The surface covered by this 64-residue minibinder consisted of an exposed strand edge, the largely hydrophobic face of a neighbouring helix, and the loops around them. It belonged to a HIT domain-containing protein from the Parcubacteria group. Every complex described here was modelled, and every binding outcome was predicted from those models, not measured.

Target sequence: MSCIFCKIVKKEIPSDVVYEDEEILGFKDVNPEAPVHLLFVPKKHIEWTDKLSEKDLFFLAKLLSIAKKVAIEKNIFKACKFIFNVGNTGDILHIHLHLLGGWKEKIPRHNI

Starting binder: MKHFDFEKLDKKLKKVFGGKPKTLFFYVDGKILYLEIDGKEMFKAEEFTQEDLYEVLKLYHKLQ

Modelled complex:
């Protein structure tokens, strides 16, 4: 499998892990766009498709719940962004949620 | 408004989007959670749950 997030989940590529359970991995982005830039991914390779079940969607909603918990723990929740790039328009099709935060004053308008 | 009004969100999504949206975006500014789809503000709320996001994803998925 050529997916970089799958390799990170399998520990084939090193990462700076900030959250892990049996189904989800949270780690630092190596090219951060904010003072705190984290990625939350399902450990299974899941892509945005029209075949996702309601169970799949409910599981994917857990990514945000966990990212919110981490944002609170890192004291950035007051000024943060949570981003899904839905529609399979990027180079990485493995579903991932961005958490951006840690700015001193205002949330920038530009996103990744 | 503290929680999402999903009936209102569903109507707004159908009215605003004639095509396939590309970006689902949440951000917090102060105490307010904002939901944007393709750069358009859809809702704001003071809090959200996993169940709220699940309903949003279902509505968004129907546009696929």
């Amino acid at each position: 499998m050529s997916c970089i997030f799958c390799k990170i989940v399998k520990k084939e590529i090193p990462s700076d892990v900030v959250y892990e359970d049996e189904e989800i991995l949270g780690f630092k982005d190596v090219n951060p766009e904010a003072p705190v830039h984290l990625l939350f991914v399902p450990k299974k390779h899941i892509e945005w498709t029209d075949k996702l079940s309601e169970k799949d969607l409910f599981f994917l909603a857990k990514l945000l719940s966990i990212a919110k918990k981490v944002a609170i723990e890192k004291n950035i929740f007051k000024a943060c962004k949570f981003i899904f790039n839905v529609g399979n328009t990027g180079d990485i099709l493995h579903i991932h949620l961005h958490l951006l935060g840690g700015w001193k004053e205002k949330i920038p308008r530009h996103n990744i | 408004m503290k929680h999402f009004d999903f009936e209102k969100l569903d109507k707004k999504l159908k009215k605003v989007f004639g095509g396939k949206p590309k970006t689902l975006f949440f951000y917090v500014d102060g105490k307010i959670l904002y939901l944007e789809i393709d750069g358009k503000e859809m809702f704001k709320a003071e809090e959200f749950t996993q169940e709220d996001l699940y309903e949003v994803l279902k509505l968004y998925h129907k546009l696929q």

The binder's first strand and flanking loops, from Lys22 to Gly30, made backbone hydrogen bonds with target Lys78, Cys80, Phe82, Phe84 and Val86. Its second helix laid Leu53, Tyr54 and Leu57 against the target helix.

The first round, F25Q, left computed binding about level, and the start remained the working design. Binder Phe25 had rested against target Lys81 and Ile83, while glutamine reached only Ile83. The aromatic ring appeared dispensable at this strand position.

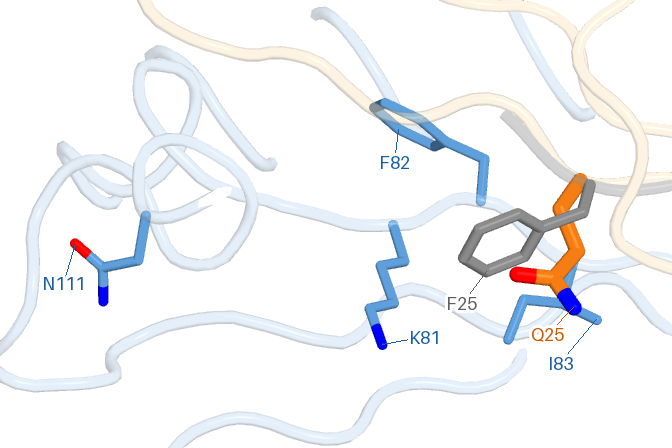
F25Q is shown with the old side chain in gray, the new one in orange, and target Lys81, Phe82, Ile83 and Asn111 in blue. Here and below, any dashes link polar atoms that lie close in one sampled model; the text counts only contacts that most of the models share.

F26L, next along the strand, was predicted to be harmless but was not kept. Leucine held the backbone bond and packing with target Phe82 but lost target Leu64, and binder Leu57 lost target Leu60.

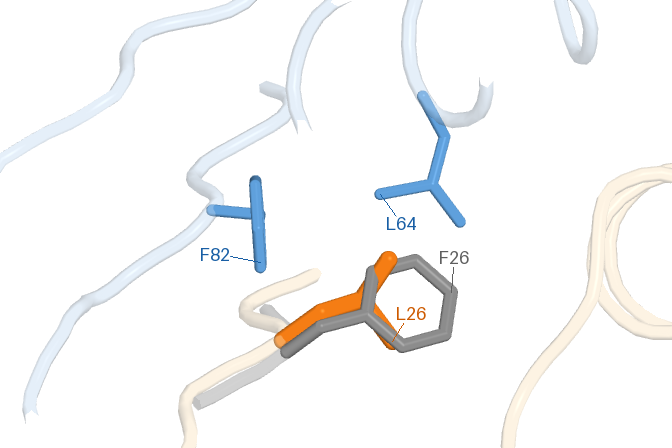
F26L is shown beside target Leu64 and Phe82.

With F25V, computed binding went up, and this became the working design. Valine, like glutamine, touched target Ile83 and gave up Lys81, so contacts did not explain the difference. Its β-branched shape may have favored the strand conformation needed for pairing.

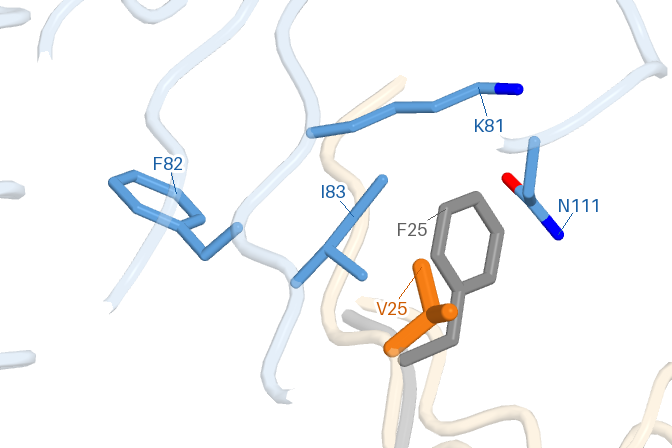
F25V is shown with target Lys81, Phe82, Ile83 and Asn111.

V28L/E36I was predicted to bind worse and was dropped. On the first strand, Leu28 kept target Phe77 and Cys80 but lost Lys78. On the second, Ile36 gave up glutamate's faint contacts with target Arg109 and Asn111. Either replacement could have been responsible.

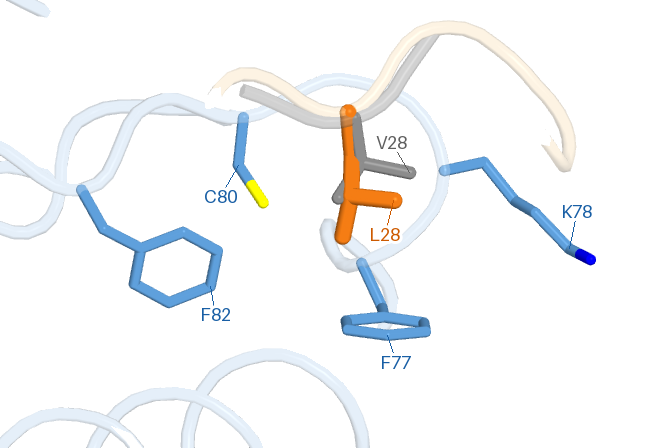
V28L appears among target Phe77, Lys78, Cys80 and Phe82.

T23V/F48Q sent computed binding far down and was discarded. Strand residue 23 only grazed the target in either form. Binder Phe48 had leaned from its loop onto target Lys68 and Phe77, with a backbone hydrogen bond to Lys68, whereas glutamine merely brushed Lys68. That loss was a plausible cause, though it was not isolated.

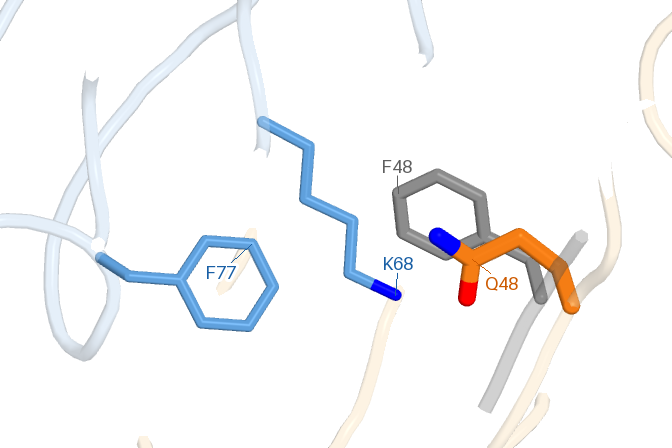
F48Q is drawn with target Lys68 and Phe77.

P21L/K22F, in the loop before the first strand, was expected to be a weaker binder and was set aside. Leu21 reached target Gly87 and Thr89, Phe22 added packing to its backbone bond with target Val86, and binder Val25 picked up target Lys81. These added contacts did not account for the decline.

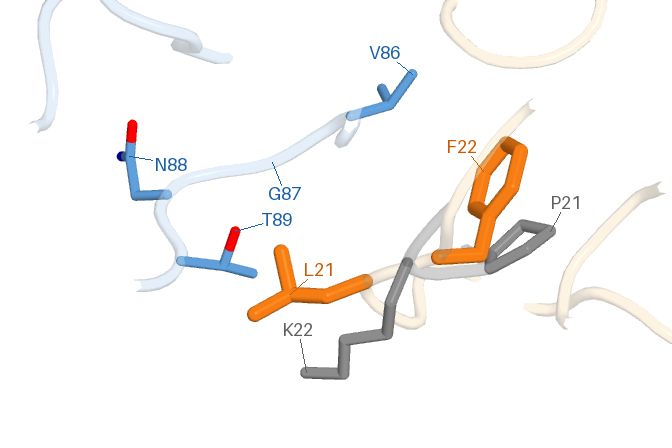
P21L/K22F is shown along target Val86, Gly87, Asn88 and Thr89.

F26Y was inferior by the score, so phenylalanine stayed. Tyrosine kept the contacts with target Leu64 and Phe82, while binder Phe48 stopped packing against target Lys68. A hydroxyl may have been costly to bury between such nonpolar side chains.

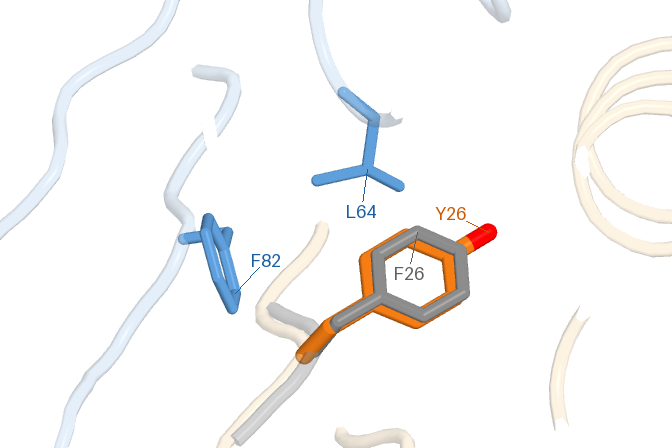
F26Y appears with target Leu64 and Phe82.

T23L/Y54N was predicted to bind far worse and was rejected. The variant could not be placed reliably on the target, so its contacts were unknown. Binder Thr23 had been marginal, but helix residue Tyr54 had hydrogen-bonded to target Glu54 and covered target Leu57 and Phe58. Short, polar asparagine probably could not fill that role, although Leu23 may have contributed.

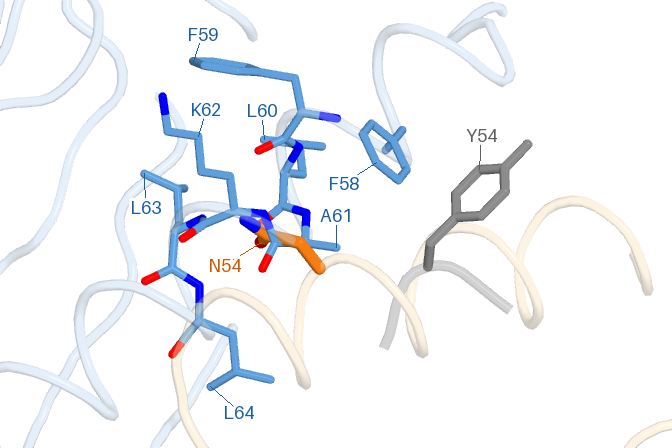
Y54N, laid onto the earlier design's pose, is shown with target residues Phe58 through Leu64.

Y27R/L53F was predicted to bind better, and both replacements entered the working design. On the helix, Phe53 kept target Ala61 and Leu64 and extended to Ser65. On the strand, Arg27 stayed against target Lys81 but lost tyrosine's hydrogen bond to target Arg109. Binder Lys22 gained packing and a backbone bond with target Gly87, while binder Gln50 lost its bond to target Phe58. The larger ring may have filled space beside the small alanine, but the credit could not be divided.

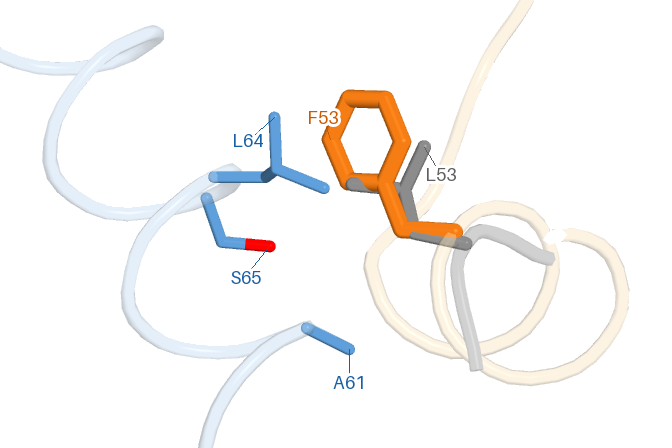
L53F is shown against target Ala61, Leu64 and Ser65.

K22E made little difference to computed binding and was not adopted. Glutamate preserved the backbone bonds to target Val86 and Gly87 and the packing against Gly87. An interaction made mostly through the main chain could plausibly tolerate a reversed charge.

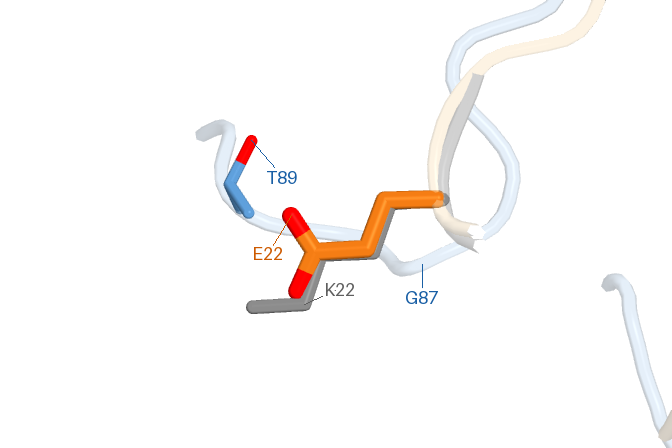
K22E is drawn near target Gly87 and Thr89.

V28I was about equal by the score, and valine stayed. Isoleucine retained all of valine's contacts and added target Phe82, while binder Gln50 gained a hydrogen bond to target Ser65. The site seemed to accept a larger β-branched residue without rewarding it.

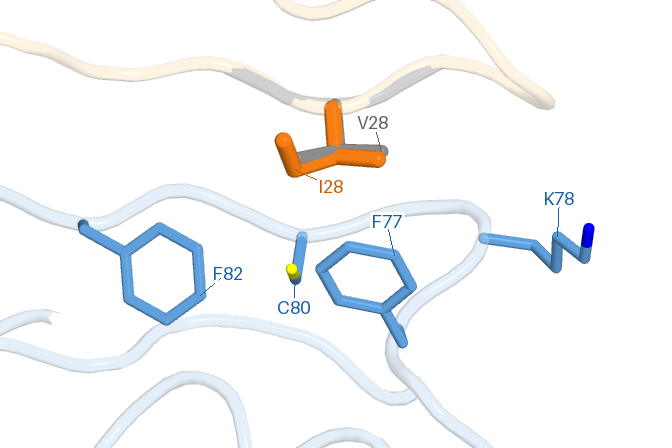
V28I appears with target Phe77, Lys78, Cys80 and Phe82.

K22F/F26I was predicted to bind about as well as the working design, which stood unchanged. Phe22 traded its contacts with target Gly87 for packing against Val86, and Ile26 kept target Leu64 and Phe82. Gains elsewhere, including a hydrogen bond from binder Thr23 to target Asn85, may have offset the contacts lost by binder Leu24 and His61.

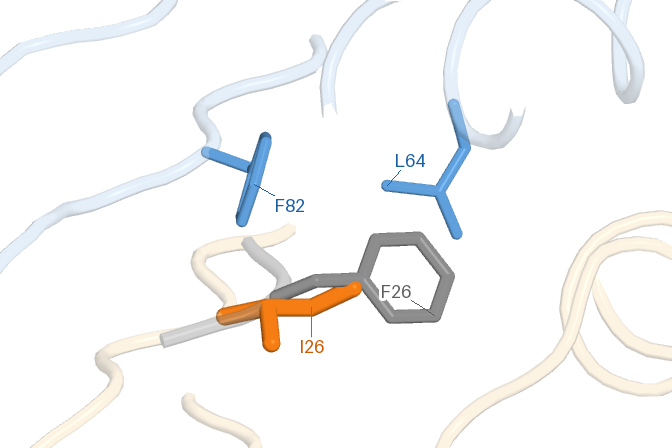
F26I is shown next to target Leu64 and Phe82.

F48I was predicted to be helpful and was carried forward. By this round, binder Phe48 made only its backbone bond to target Lys68, which isoleucine preserved. Binder Tyr54 and Lys58 stopped packing against target Glu54, so the contacts offered no clear reason for the gain. A compact hydrophobic residue may have suited the loop better.

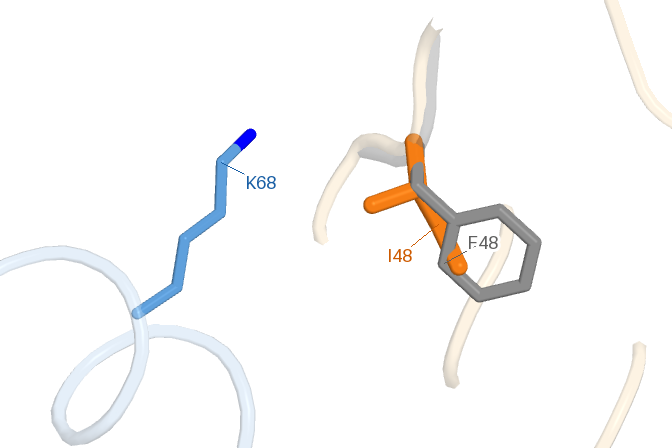
F48I is drawn beside target Lys68.

Computed binding went sharply down with F26M, which was discarded. Methionine kept target Phe82 but lost Leu64. Despite some gains elsewhere, binder Leu57 also lost target Leu64, and binder Phe53 lost target Ser65. Leucine at position 26 had lost Leu64 without penalty in an earlier design, so that contact alone was no explanation. Methionine's flexibility or the changed neighbours may have mattered.

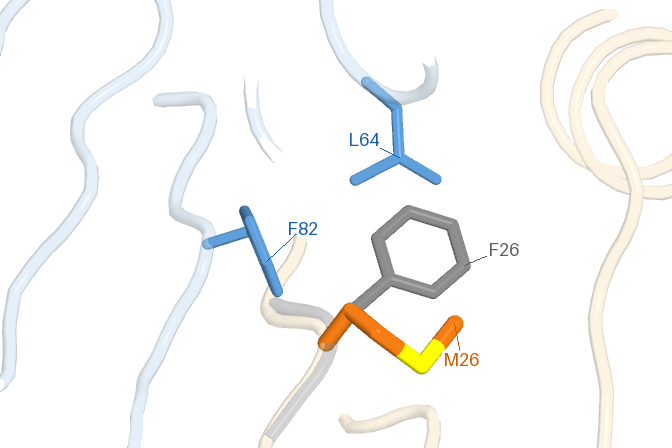
F26M is shown with target Leu64 and Phe82.

L33I/Y60F was expected to be a stronger binder and became the working design. On the second strand, Ile33 lightly touched target Phe77, where leucine had made no stable contact. On the helix, Phe60 stayed against target Val86, and binder Leu57 gained target Phe84. Removing a hydroxyl may have suited this nonpolar patch, though neither replacement was tested alone.

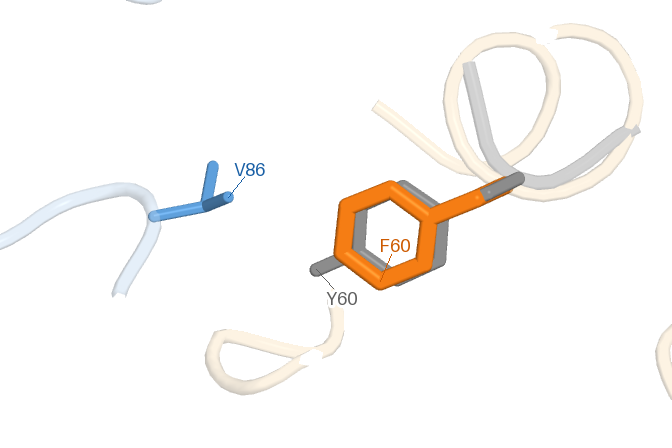
Y60F appears beside target Val86.

R27V/D38N was predicted to be harmful and was not kept. Val27 touched target Lys81 and Ile107 as arginine had, loop residue 38 had no lasting target contact in either form, and binder Val28 gained target Phe82. The contacts left this result unexplained.

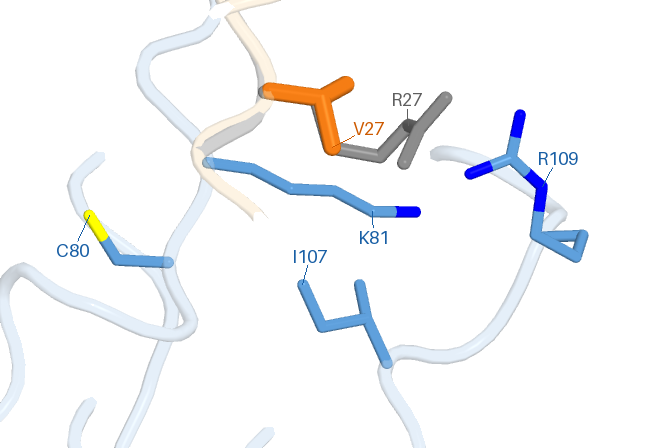
R27V is drawn with target Cys80, Lys81, Ile107 and Arg109.

F26I/F53Y lowered computed binding and was dropped. Ile26 still met target Leu64 and Phe82, and Tyr53 still met target Ala61, Leu64 and Ser65. Among other shifts, binder Gln50 exchanged packing against target Lys62 for a hydrogen bond to Ser65. Since Ile26 had been tolerated in another pairing, the new hydroxyl was a reasonable but unproven suspect.

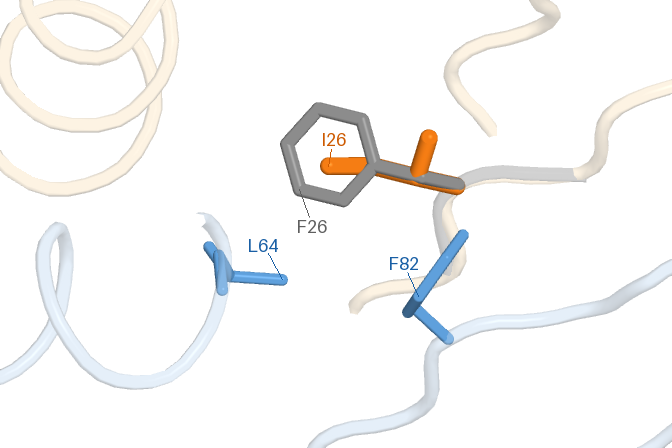
F26I is pictured with target Leu64 and Phe82.

The best design of the series carried F25V/Y27R/L33I/F48I/L53F/Y60F. It was predicted to bind far better than the start, with a confidently modelled interface.

Final binder: MKHFDFEKLDKKLKKVFGGKPKTLVFRVDGKIIYLEIDGKEMFKAEEITQEDFYEVLKLFHKLQ

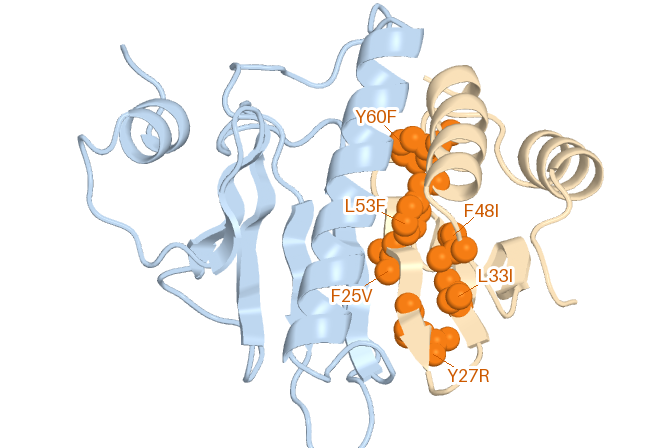
The whole final complex is shown with the target in pale blue, the binder in pale orange, and side chains that differ from the start as orange spheres.

Overall, the predictions favored a binder strand paired with the target backbone from Lys78 to Val86, backed by a hydrophobic helix face. Along that strand they favored valine at 25, phenylalanine at 26 facing target Leu64 and Phe82, and valine or isoleucine at 28. Position 22 accepted either charge, and loop position 48 did best with isoleucine. On the binder helix, the favored set was Phe53 over target Ala61, Tyr54 reaching target Glu54 and Phe58, and Phe60 against target Val86, with the unvaried binder Leu57 and His61 completing the face. Support for binder Phe53 and Phe60 came only jointly with Arg27 and Ile33, respectively. The predictions argued against methionine or tyrosine at 26 and, less certainly because the replacements were paired, against leucine at 28, glutamine at 48, tyrosine at 53 and asparagine at 54.